# Design review: a nanobody against a BLUF domain protein

## The starting interface

The target was a BLUF domain-containing protein from an unclassified Polynucleobacter, possibly one domain of a longer chain. The binder was a 113-residue nanobody, numbered here sequentially rather than by an antibody scheme. All structures and binding outcomes were computed, and none was checked by experiment.

Target sequence: MALQTTHPSSGPVGDTELVSLSYVSELKQPLETLELMQLVDLAIARNISLNITGVLSCEGNRFCQIIEGPAAAIETLWSSIKNDQRHYNIFTLGTKKIKQRAFANWSMRLIDSKKMATFNPKLKNGD

Starting nanobody: QVQLQESGGGLVQPGGSLRLSCAASGTIVSGSYMGWYRQAPGKERELVASISSRGHTMYAESVEGRFTISRDNVKNTLYLQMNSLKPEDTAMYYCRDFTTKSWGQGTQVTVSS

The two are predicted to dock like this:
């Protein structure tokens, strides 16, 4: 079986093209430890099924994710994220085409804000 | 009723290692969200490490790379392997079952030269 490349077709972004999407948001309520652990567990299961990888951080009410995967899967997941009632003030930092994953070993990994900022400086606290 | 009993604490020199155990009854460790907390004198209890029902682990920054949370499904026991211990790791260590909101009674770890 030949590996698919991440090159886009000669038209718009194709379904198999690898993209990365980042966003920040505010939680309506702080998550307790159990709720955060359950959220990560569910994200891992969902991301495995969609061939998505990524990281998230949650400090106080500030919630951030970077997710990577096929463009169609990322678009579908992003629609679901935008409609999630647990957060508001959702701001995307954009979608970009990528050649390879930064987080290939993690279907979802919880990291702190300092580490999140090393992957995308626009995700720094105090922006 | 859930009961959690910690053991394995003690006095150890800096750079040493200890393995804490938390034997559980009334709950199944492999299906639970569990963790280790610690409380140093005069400080708040803080989360050190956690493990989800699916086995996903999280660690406090101060212990990442030195501590490892794990569990033994046969013995129904949660573990904390603590390596490269420092004086600031001195605390009472508590086992927590997040699902049932249960605590153990704690085991003392003292790191002193």
């Amino acid at each position: 079986m030949a590996l698919q490349t991440t090159h886009p077709s000669s038209g718009p972004v194709g379904d198999t093209e690898l993209v990365s999407l980042s966003y920040v948001s505010e939680l309506k309520q702080p998550l307790e430890t159990l709720e955060l652990m359950q959220l990560v567990d569910l994200a891992i299961a969902r991301n495995i099924s969609l061939n998505i990888t990524g990281v998230l951080s949650c400090e106080g009410n500030r919630f951030c994710q970077i997710i990577e995967g096929p463009a169609a899967a990322i678009e579908t997941l992003w629609s679901s994220i935008k409609n999630d009632q647990r957060h508001y003030n959702i701001f995307t930092l954009g979608t970009k085409k990528i050649k390879q994953r930064a987080f290939a070993n993690w279907s979802m990994r919880l990291i702190d804000s300092k580490k999140m900022a090393t992957f995308n400086p626009k995700l720094k606290n105090g922006d | 009723q859930v009961q959690l009993q910690e053991s394995g604490g003690g006095l150890v020199q800096p750079g040493g290692s200890l393995r804490l155990s938390c034997a559980a009854s009334g709950t199944i460790v492999s299906g639970s969200y569990m963790g280790w907390y610690r409380q140093a004198p005069g400080k708040e209890r803080e989360l050190v490490a956690s493990i989800s029902s699916r086995g996903h682990t999280m660690y406090a920054e101060s212990v990442e790379g030195r501590f490892t949370i794990s569990r033994d499904n046969v013995k129904n026991t949660l573990y904390l392997q603590m390596n490269s211990l420092k004086p600031e790791d001195t605390a009472m260590y508590y086992c927590r079952d997040f699902t049932t909101k249960s605590w153990g009674q704690g085991t003392q770890v003292t790191v002193s030269s």

The nanobody sat against a helical stretch of the target, from Thr33 to Ile44, and a neighboring loop. Its CDR1 residue Tyr33 and CDR3 residue Phe98 lay on target Leu34 and Met37, while binder Tyr33, Ser52 and His56 hydrogen-bonded to target Asp41. CDR2 residue Met58 bridged target Met37 and Leu110. In the framework, Glu64 formed a salt bridge with target Arg109, and Glu61 sat near the like-charged target Asp112.

Each variant was built on, and compared with, the best design so far, called the working design. All mutations were in the nanobody.

## CDR2 across the helix and loop

The first variant combined p.Arg54Ala and p.Tyr59Trp in CDR2. Arg54 had rested against target Asp41, while Tyr59 had no steady contact. There was reason to expect stronger binding, and this became the working design. Ala54 only grazed Asp41, but Trp59 lay against target Arg109. A broad indole suits an arginine side chain, though either mutation could have supplied the gain.

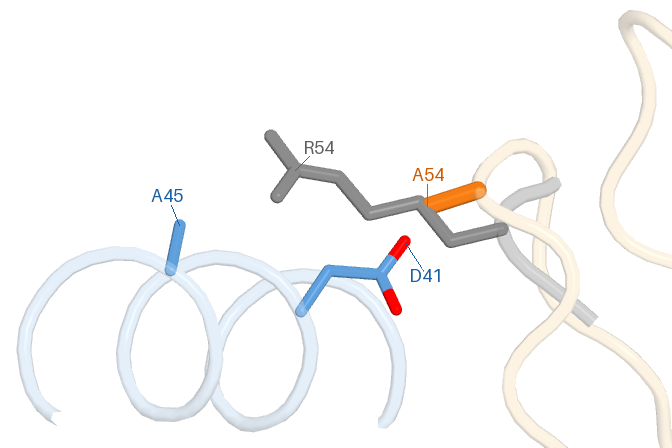
The p.Arg54Ala site with target Asp41 and Ala45, showing the old side chain in gray, the new one in orange and target residues in blue. Dashes in these pictures mark polar contacts in a single prediction; the description keeps to bonds found in a majority of the models.

Next, p.Met58Phe replaced a methionine that touched target Met37, Val40 and Leu110. Predicted affinity held steady, and Met58 stayed. The ring met the same residues, suggesting that either hydrophobic side chain could cover this patch.

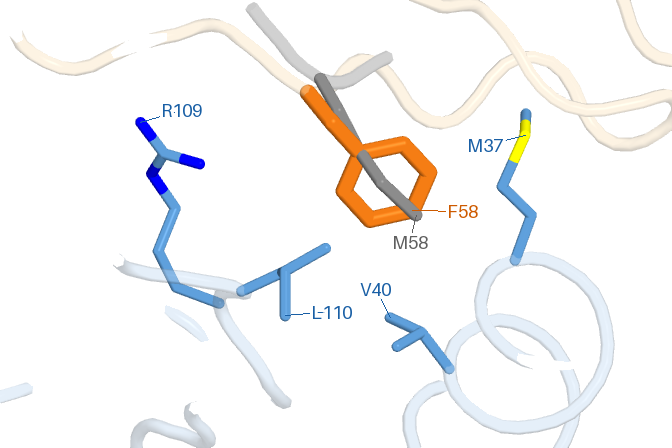
The p.Met58Phe site with target Met37, Val40, Arg109 and Leu110.

With p.Trp59Phe, a smaller ring replaced the indole lying on target Arg109. The change was modelled as neutral for binding and was not kept. Phe59 had no steady target contact, so the Arg109 contact alone seemed an insufficient explanation for the earlier gain.

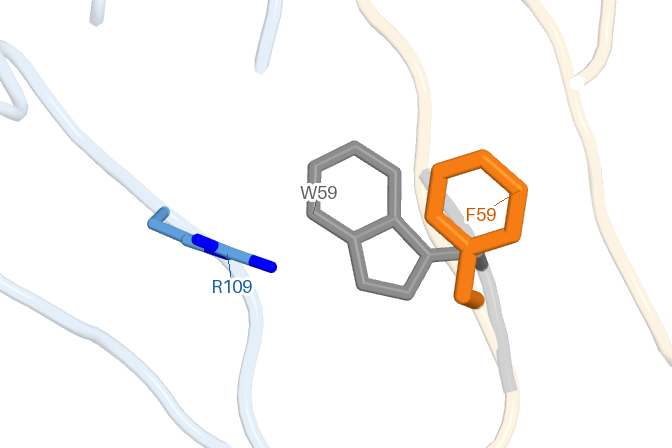
The p.Trp59Phe site with target Arg109.

The p.Ser52Tyr mutation removed the CDR2 serine that hydrogen-bonded to target Asp41. Binding was expected to be neither stronger nor weaker, and Ser52 remained. Tyr52 packed against target Met37, Val40 and Asp41. Binder Met58 traded target Met37 and Leu110 for Arg109, binder Ser50 lost Met37, and binder Lys101 gained a salt bridge with target Glu32. These gains and losses may have cancelled.

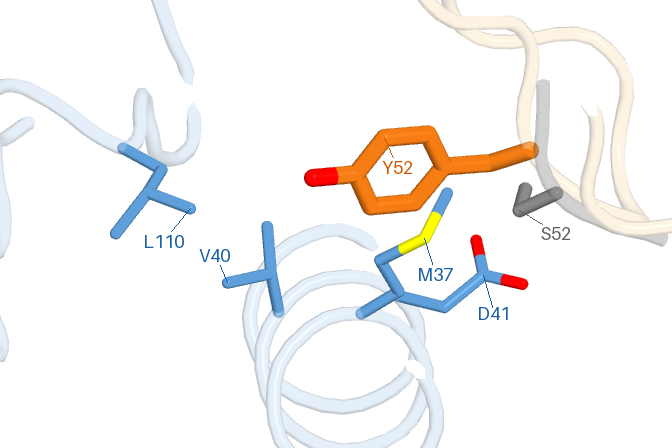
The p.Ser52Tyr site with target Met37, Val40, Asp41 and Leu110.

## Around target Met37

One variant paired p.Tyr33Arg with p.Ser50Arg. Tyr33 had covered target Leu34, Met37, Gln38 and Asp41, and Ser50 in CDR2 had touched Met37. Under these mutations, predicted affinity fell sharply, and the pair was dropped. No reliable pose emerged. Long, charged side chains were plausibly hard to bury near Met37, but their separate effects were unknown.

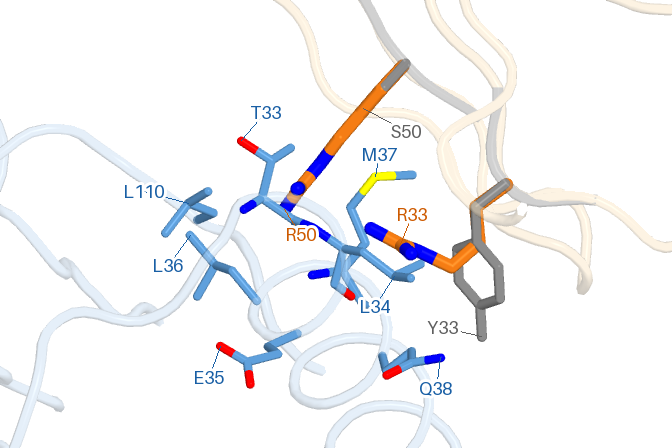
The p.Tyr33Arg and p.Ser50Arg variant laid onto the earlier pose, with target Thr33, Leu34, Met37, Gln38 and Leu110 among the residues drawn.

Another combined p.Ser52Lys and p.Met58Gln, altering the serine bonded to target Asp41 and the methionine on target Met37, Val40 and Leu110. This badly hurt predicted binding, and neither mutation was retained. The nanobody could not be placed with confidence. Although lysine could in principle pair with Asp41, bringing a charge and a polar amide to the hydrophobic patch may have cost more.

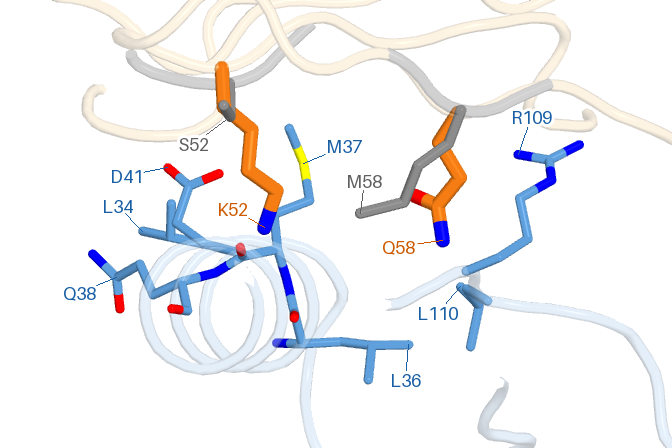
The p.Ser52Lys and p.Met58Gln variant laid onto the earlier pose, with target Met37, Asp41, Arg109 and Leu110 among the residues drawn.

The p.Ser50Ala and p.Phe98Val mutations shrank two residues touching target Met37, with Phe98 also reaching target Thr33 and Leu34. There was reason to expect weaker binding, so the working design stood. Both replacements kept their partners, but binder Met58 lost target Leu110, while binder Trp59 gained a backbone hydrogen bond to target Arg109. Valine may have covered the helix less fully, though its effect was not isolated.

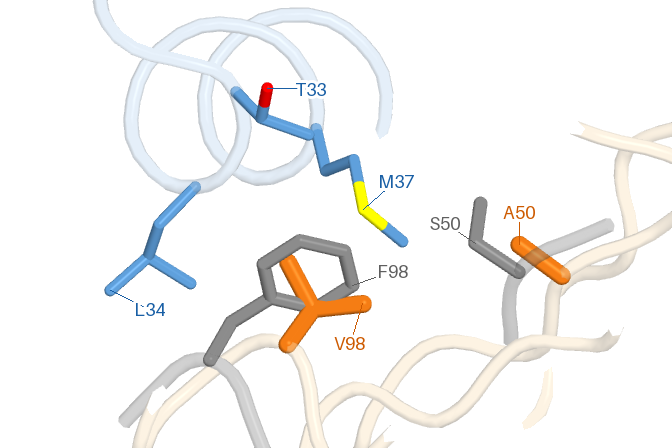
The p.Ser50Ala and p.Phe98Val sites with target Thr33, Leu34 and Met37.

## Target Asp41 and its surroundings

In CDR2, p.His56Asn replaced a histidine whose only steady partner in the working design was target Ile44. Predicted affinity went up, and the mutation was carried forward. Asn56 kept Ile44 and also hydrogen-bonded to target Asp41. Its compact amide was probably better placed than the ring to donate to that carboxylate.

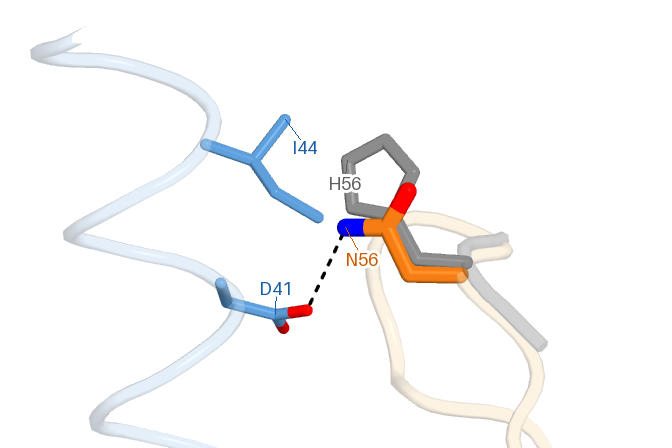
The p.His56Asn site with target Asp41 and Ile44.

The p.Met58Phe mutation returned alongside p.Thr99Asn in CDR3. Met58 had been touching target Met37 and Leu110, while Thr99 only brushed target Leu34. The pair helped predicted binding and joined the working design. Phe58 added target Val40, and Asn99 remained marginal. Binder Tyr33 gained packing against target Asp41, binder Glu61 packed against and formed a salt bridge with target Lys115, and binder Ser50 eased off Met37. Since Phe58 alone had been neutral earlier, the gain could have depended on Asn99, the presence of Asn56, or their combination.

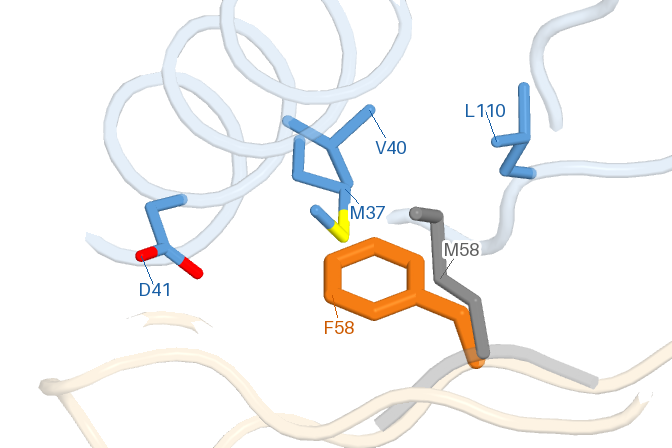
The p.Met58Phe site with target Met37, Val40, Asp41 and Leu110.

The single mutation p.Ser52Arg again replaced the serine bonded to target Asp41. Binding was expected to be much weaker, and the variant was set aside. It yielded no dependable pose. Because bulky tyrosine had been tolerated, size alone was an unlikely cause. Burying a charge near target Met37 was a more plausible one, consistent with the lysine variant.

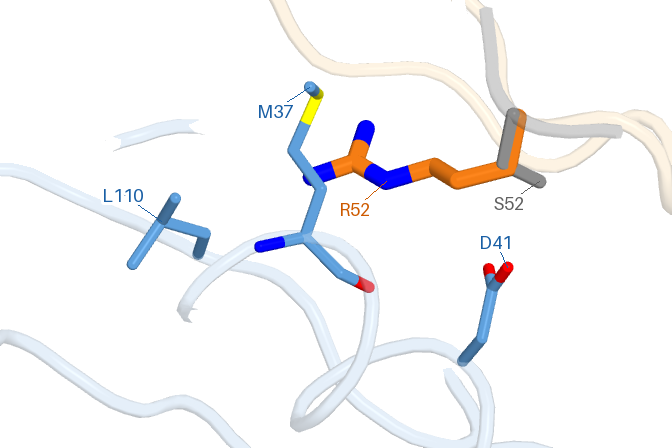
The p.Ser52Arg variant laid onto the earlier pose, with target Met37, Asp41 and Leu110.

## CDR1 and CDR2 along the helix

One variant combined p.Ile28Thr, p.Gly31Ala and p.Ser32Asn in CDR1 with p.Ser53Thr in CDR2. None of the original residues had a steady target contact. Modelled affinity rose, and all four mutations were adopted. Only Thr53 reached the target, grazing Asp41, while binder Trp59 gained target Trp106. The mutated residues' own contacts did not explain the gain, which may have reflected loop shape.

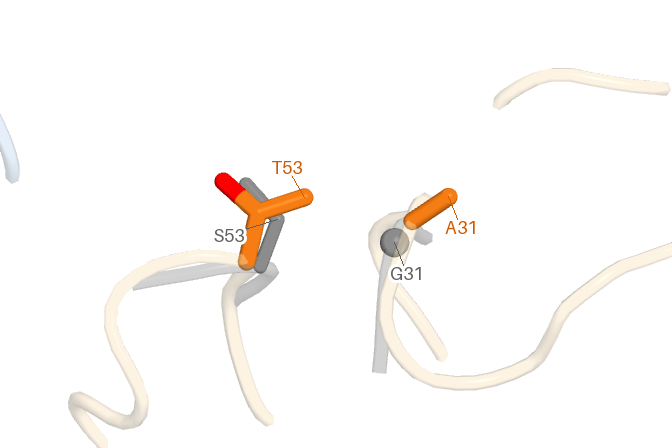
The p.Ser53Thr and p.Gly31Ala sites, with no target residue close enough to be drawn.

The p.Tyr33Leu and p.Ser52Asp mutations replaced two residues that hydrogen-bonded to target Asp41, the tyrosine also covering target Leu34, Met37 and Gln38. The change severely hurt predicted binding and was discarded. No convincing pose was found. Repulsion between binder Asp52 and target Asp41 was a reasonable suspect, although Leu33 was never tested alone.

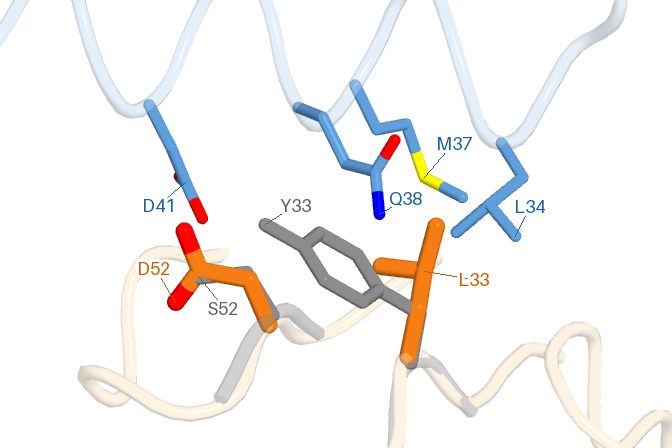
The p.Tyr33Leu and p.Ser52Asp variant laid onto the earlier pose, with target Leu34, Met37, Gln38 and Asp41.

With p.Ser50Met, a longer side chain replaced a serine that now only skimmed target Met37. There was reason to expect far weaker binding, and Ser50 was retained. Met50 did pack against Met37, but binder Phe98 lost that contact. The methionine probably crowded a space its neighbors already served.

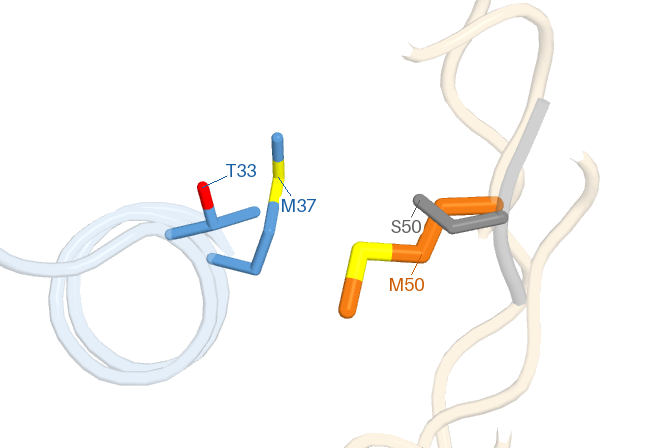
The p.Ser50Met site with target Thr33 and Met37.

A broader variant carried p.Ser50Gly, p.Ser52Ile, p.Asn56Gln and p.Asn99Leu. Ser50 and Asn99 had grazed target Met37 and Leu34, respectively. Ser52 and Asn56 had bonded to target Asp41, with Asn56 also touching Ile44. Predicted affinity went down, and none was kept. The pose shifted: Ile52 packed on target Met37, Val40 and Asp41, Leu99 met Leu34, and Gln56 moved to target Arg109 and the backbone of Met108 and Leu110. Binder Thr53 and Ala54 picked up hydrogen bonds to Asp41, and Thr57 to Arg109. These apparently did not repay the losses, which included binder Phe58 with target Val40, Trp59 with target Trp106, and Glu61 with target Arg109.

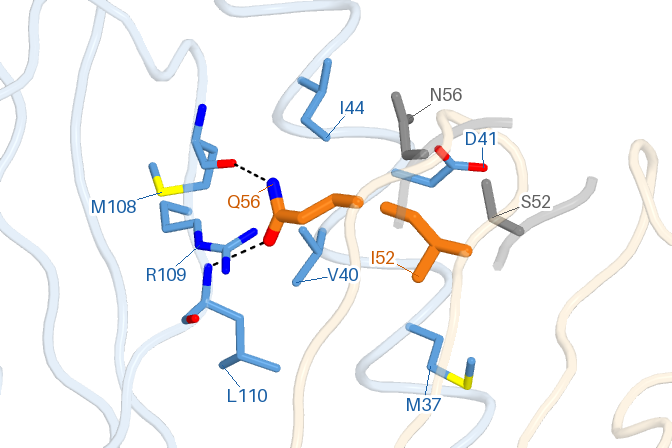
The p.Asn56Gln and p.Ser52Ile sites with target Met37, Val40, Asp41, Ile44, Met108, Arg109 and Leu110.

## Binder Tyr33 and its neighbors

Together, p.Tyr33Phe and p.Ser52Gly removed the hydroxyls through which both residues bonded to target Asp41. This greatly hurt computed binding, and the working design was unchanged. Phe33 preserved the tyrosine's packing, but Gly52 hardly reached Asp41. Binder Ser50 gained target Met37 as Phe58 lost it. Losing both donors at once may have left the carboxylate poorly satisfied.

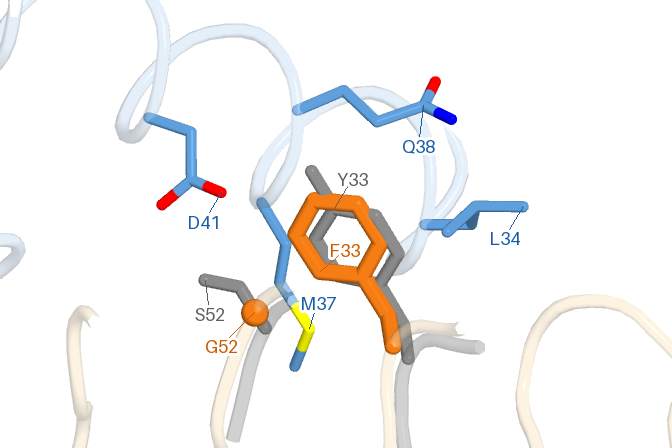
The p.Tyr33Phe and p.Ser52Gly sites with target Leu34, Met37, Gln38 and Asp41.

The p.Tyr33Trp and p.Phe58Trp mutations enlarged the ring over target Leu34, Met37, Gln38 and Asp41 and the ring over target Met37, Val40 and Leu110. Much weaker binding was expected, and both were dropped. Trp33 kept its packing without the hydrogen bond, while Trp58 exchanged its hydrophobic contacts for a bond to the Leu110 backbone. Binder Ser50 and Asn56 gained packing on target Met37 and Asp41, respectively. The paired indoles may have been too bulky to seat together.

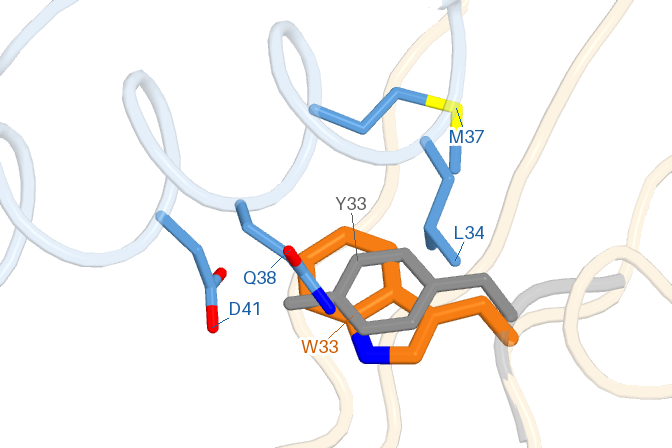
The p.Tyr33Trp site with target Leu34, Met37, Gln38 and Asp41.

The p.Tyr33Ala mutation removed the ring that lay along the target helix and bonded to Asp41. Predicted affinity held steady, and Tyr33 stayed. Ala33 only brushed target Leu34 and Met37, but binder Ser50 and Ser52 closed onto Met37, and Ala54 onto target Asp41. Neighbors apparently compensated, so losing the tyrosine could not by itself explain the earlier declines.

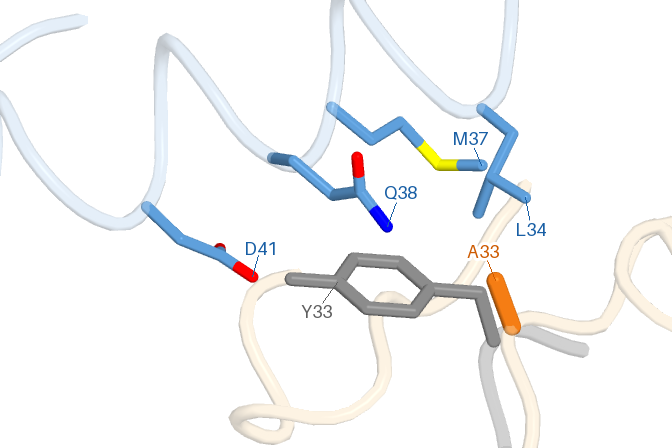
The p.Tyr33Ala site with target Leu34, Met37, Gln38 and Asp41.

## What the target favored

The best design carried p.Ile28Thr, p.Gly31Ala, p.Ser32Asn, p.Ser53Thr, p.Arg54Ala, p.His56Asn, p.Met58Phe, p.Tyr59Trp and p.Thr99Asn. Its interface was modelled with confidence, and its predicted binding was far better than at the start.

Final nanobody: QVQLQESGGGLVQPGGSLRLSCAASGTTVSANYMGWYRQAPGKERELVASISTAGNTFWAESVEGRFTISRDNVKNTLYLQMNSLKPEDTAMYYCRDFNTKSWGQGTQVTVSS

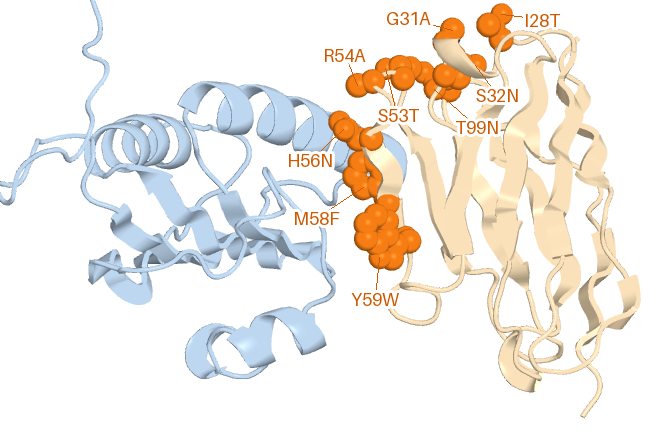
The whole final complex, with the target in pale blue, the binder in pale orange and side chains differing from the start as orange spheres.

The predictions favored hydrophobic cover around target Met37, with binder Phe98 reaching target Thr33 and Leu34, and phenylalanine or methionine at binder position 58 toward target Val40 and Leu110. They favored neutral hydrogen-bond donors around target Asp41, particularly binder Asn56, supported by Ser52. Binder Tyr33 contributed to both regions but was replaceable by alanine. At the edge, binder Trp59 lay on target Trp106 and Arg109, though phenylalanine did about as well when tried. Binder Glu61 and Glu64 paired with target Arg109 and Lys115, but neither glutamate was tested by mutation.

The predictions argued against long side chains at binder position 50, charge at 52, removing the hydroxyls at 33 and 52 together, and tryptophan at both 33 and 58. Apart from p.Ser50Met and p.Ser52Arg, those cautions rested on combined mutations.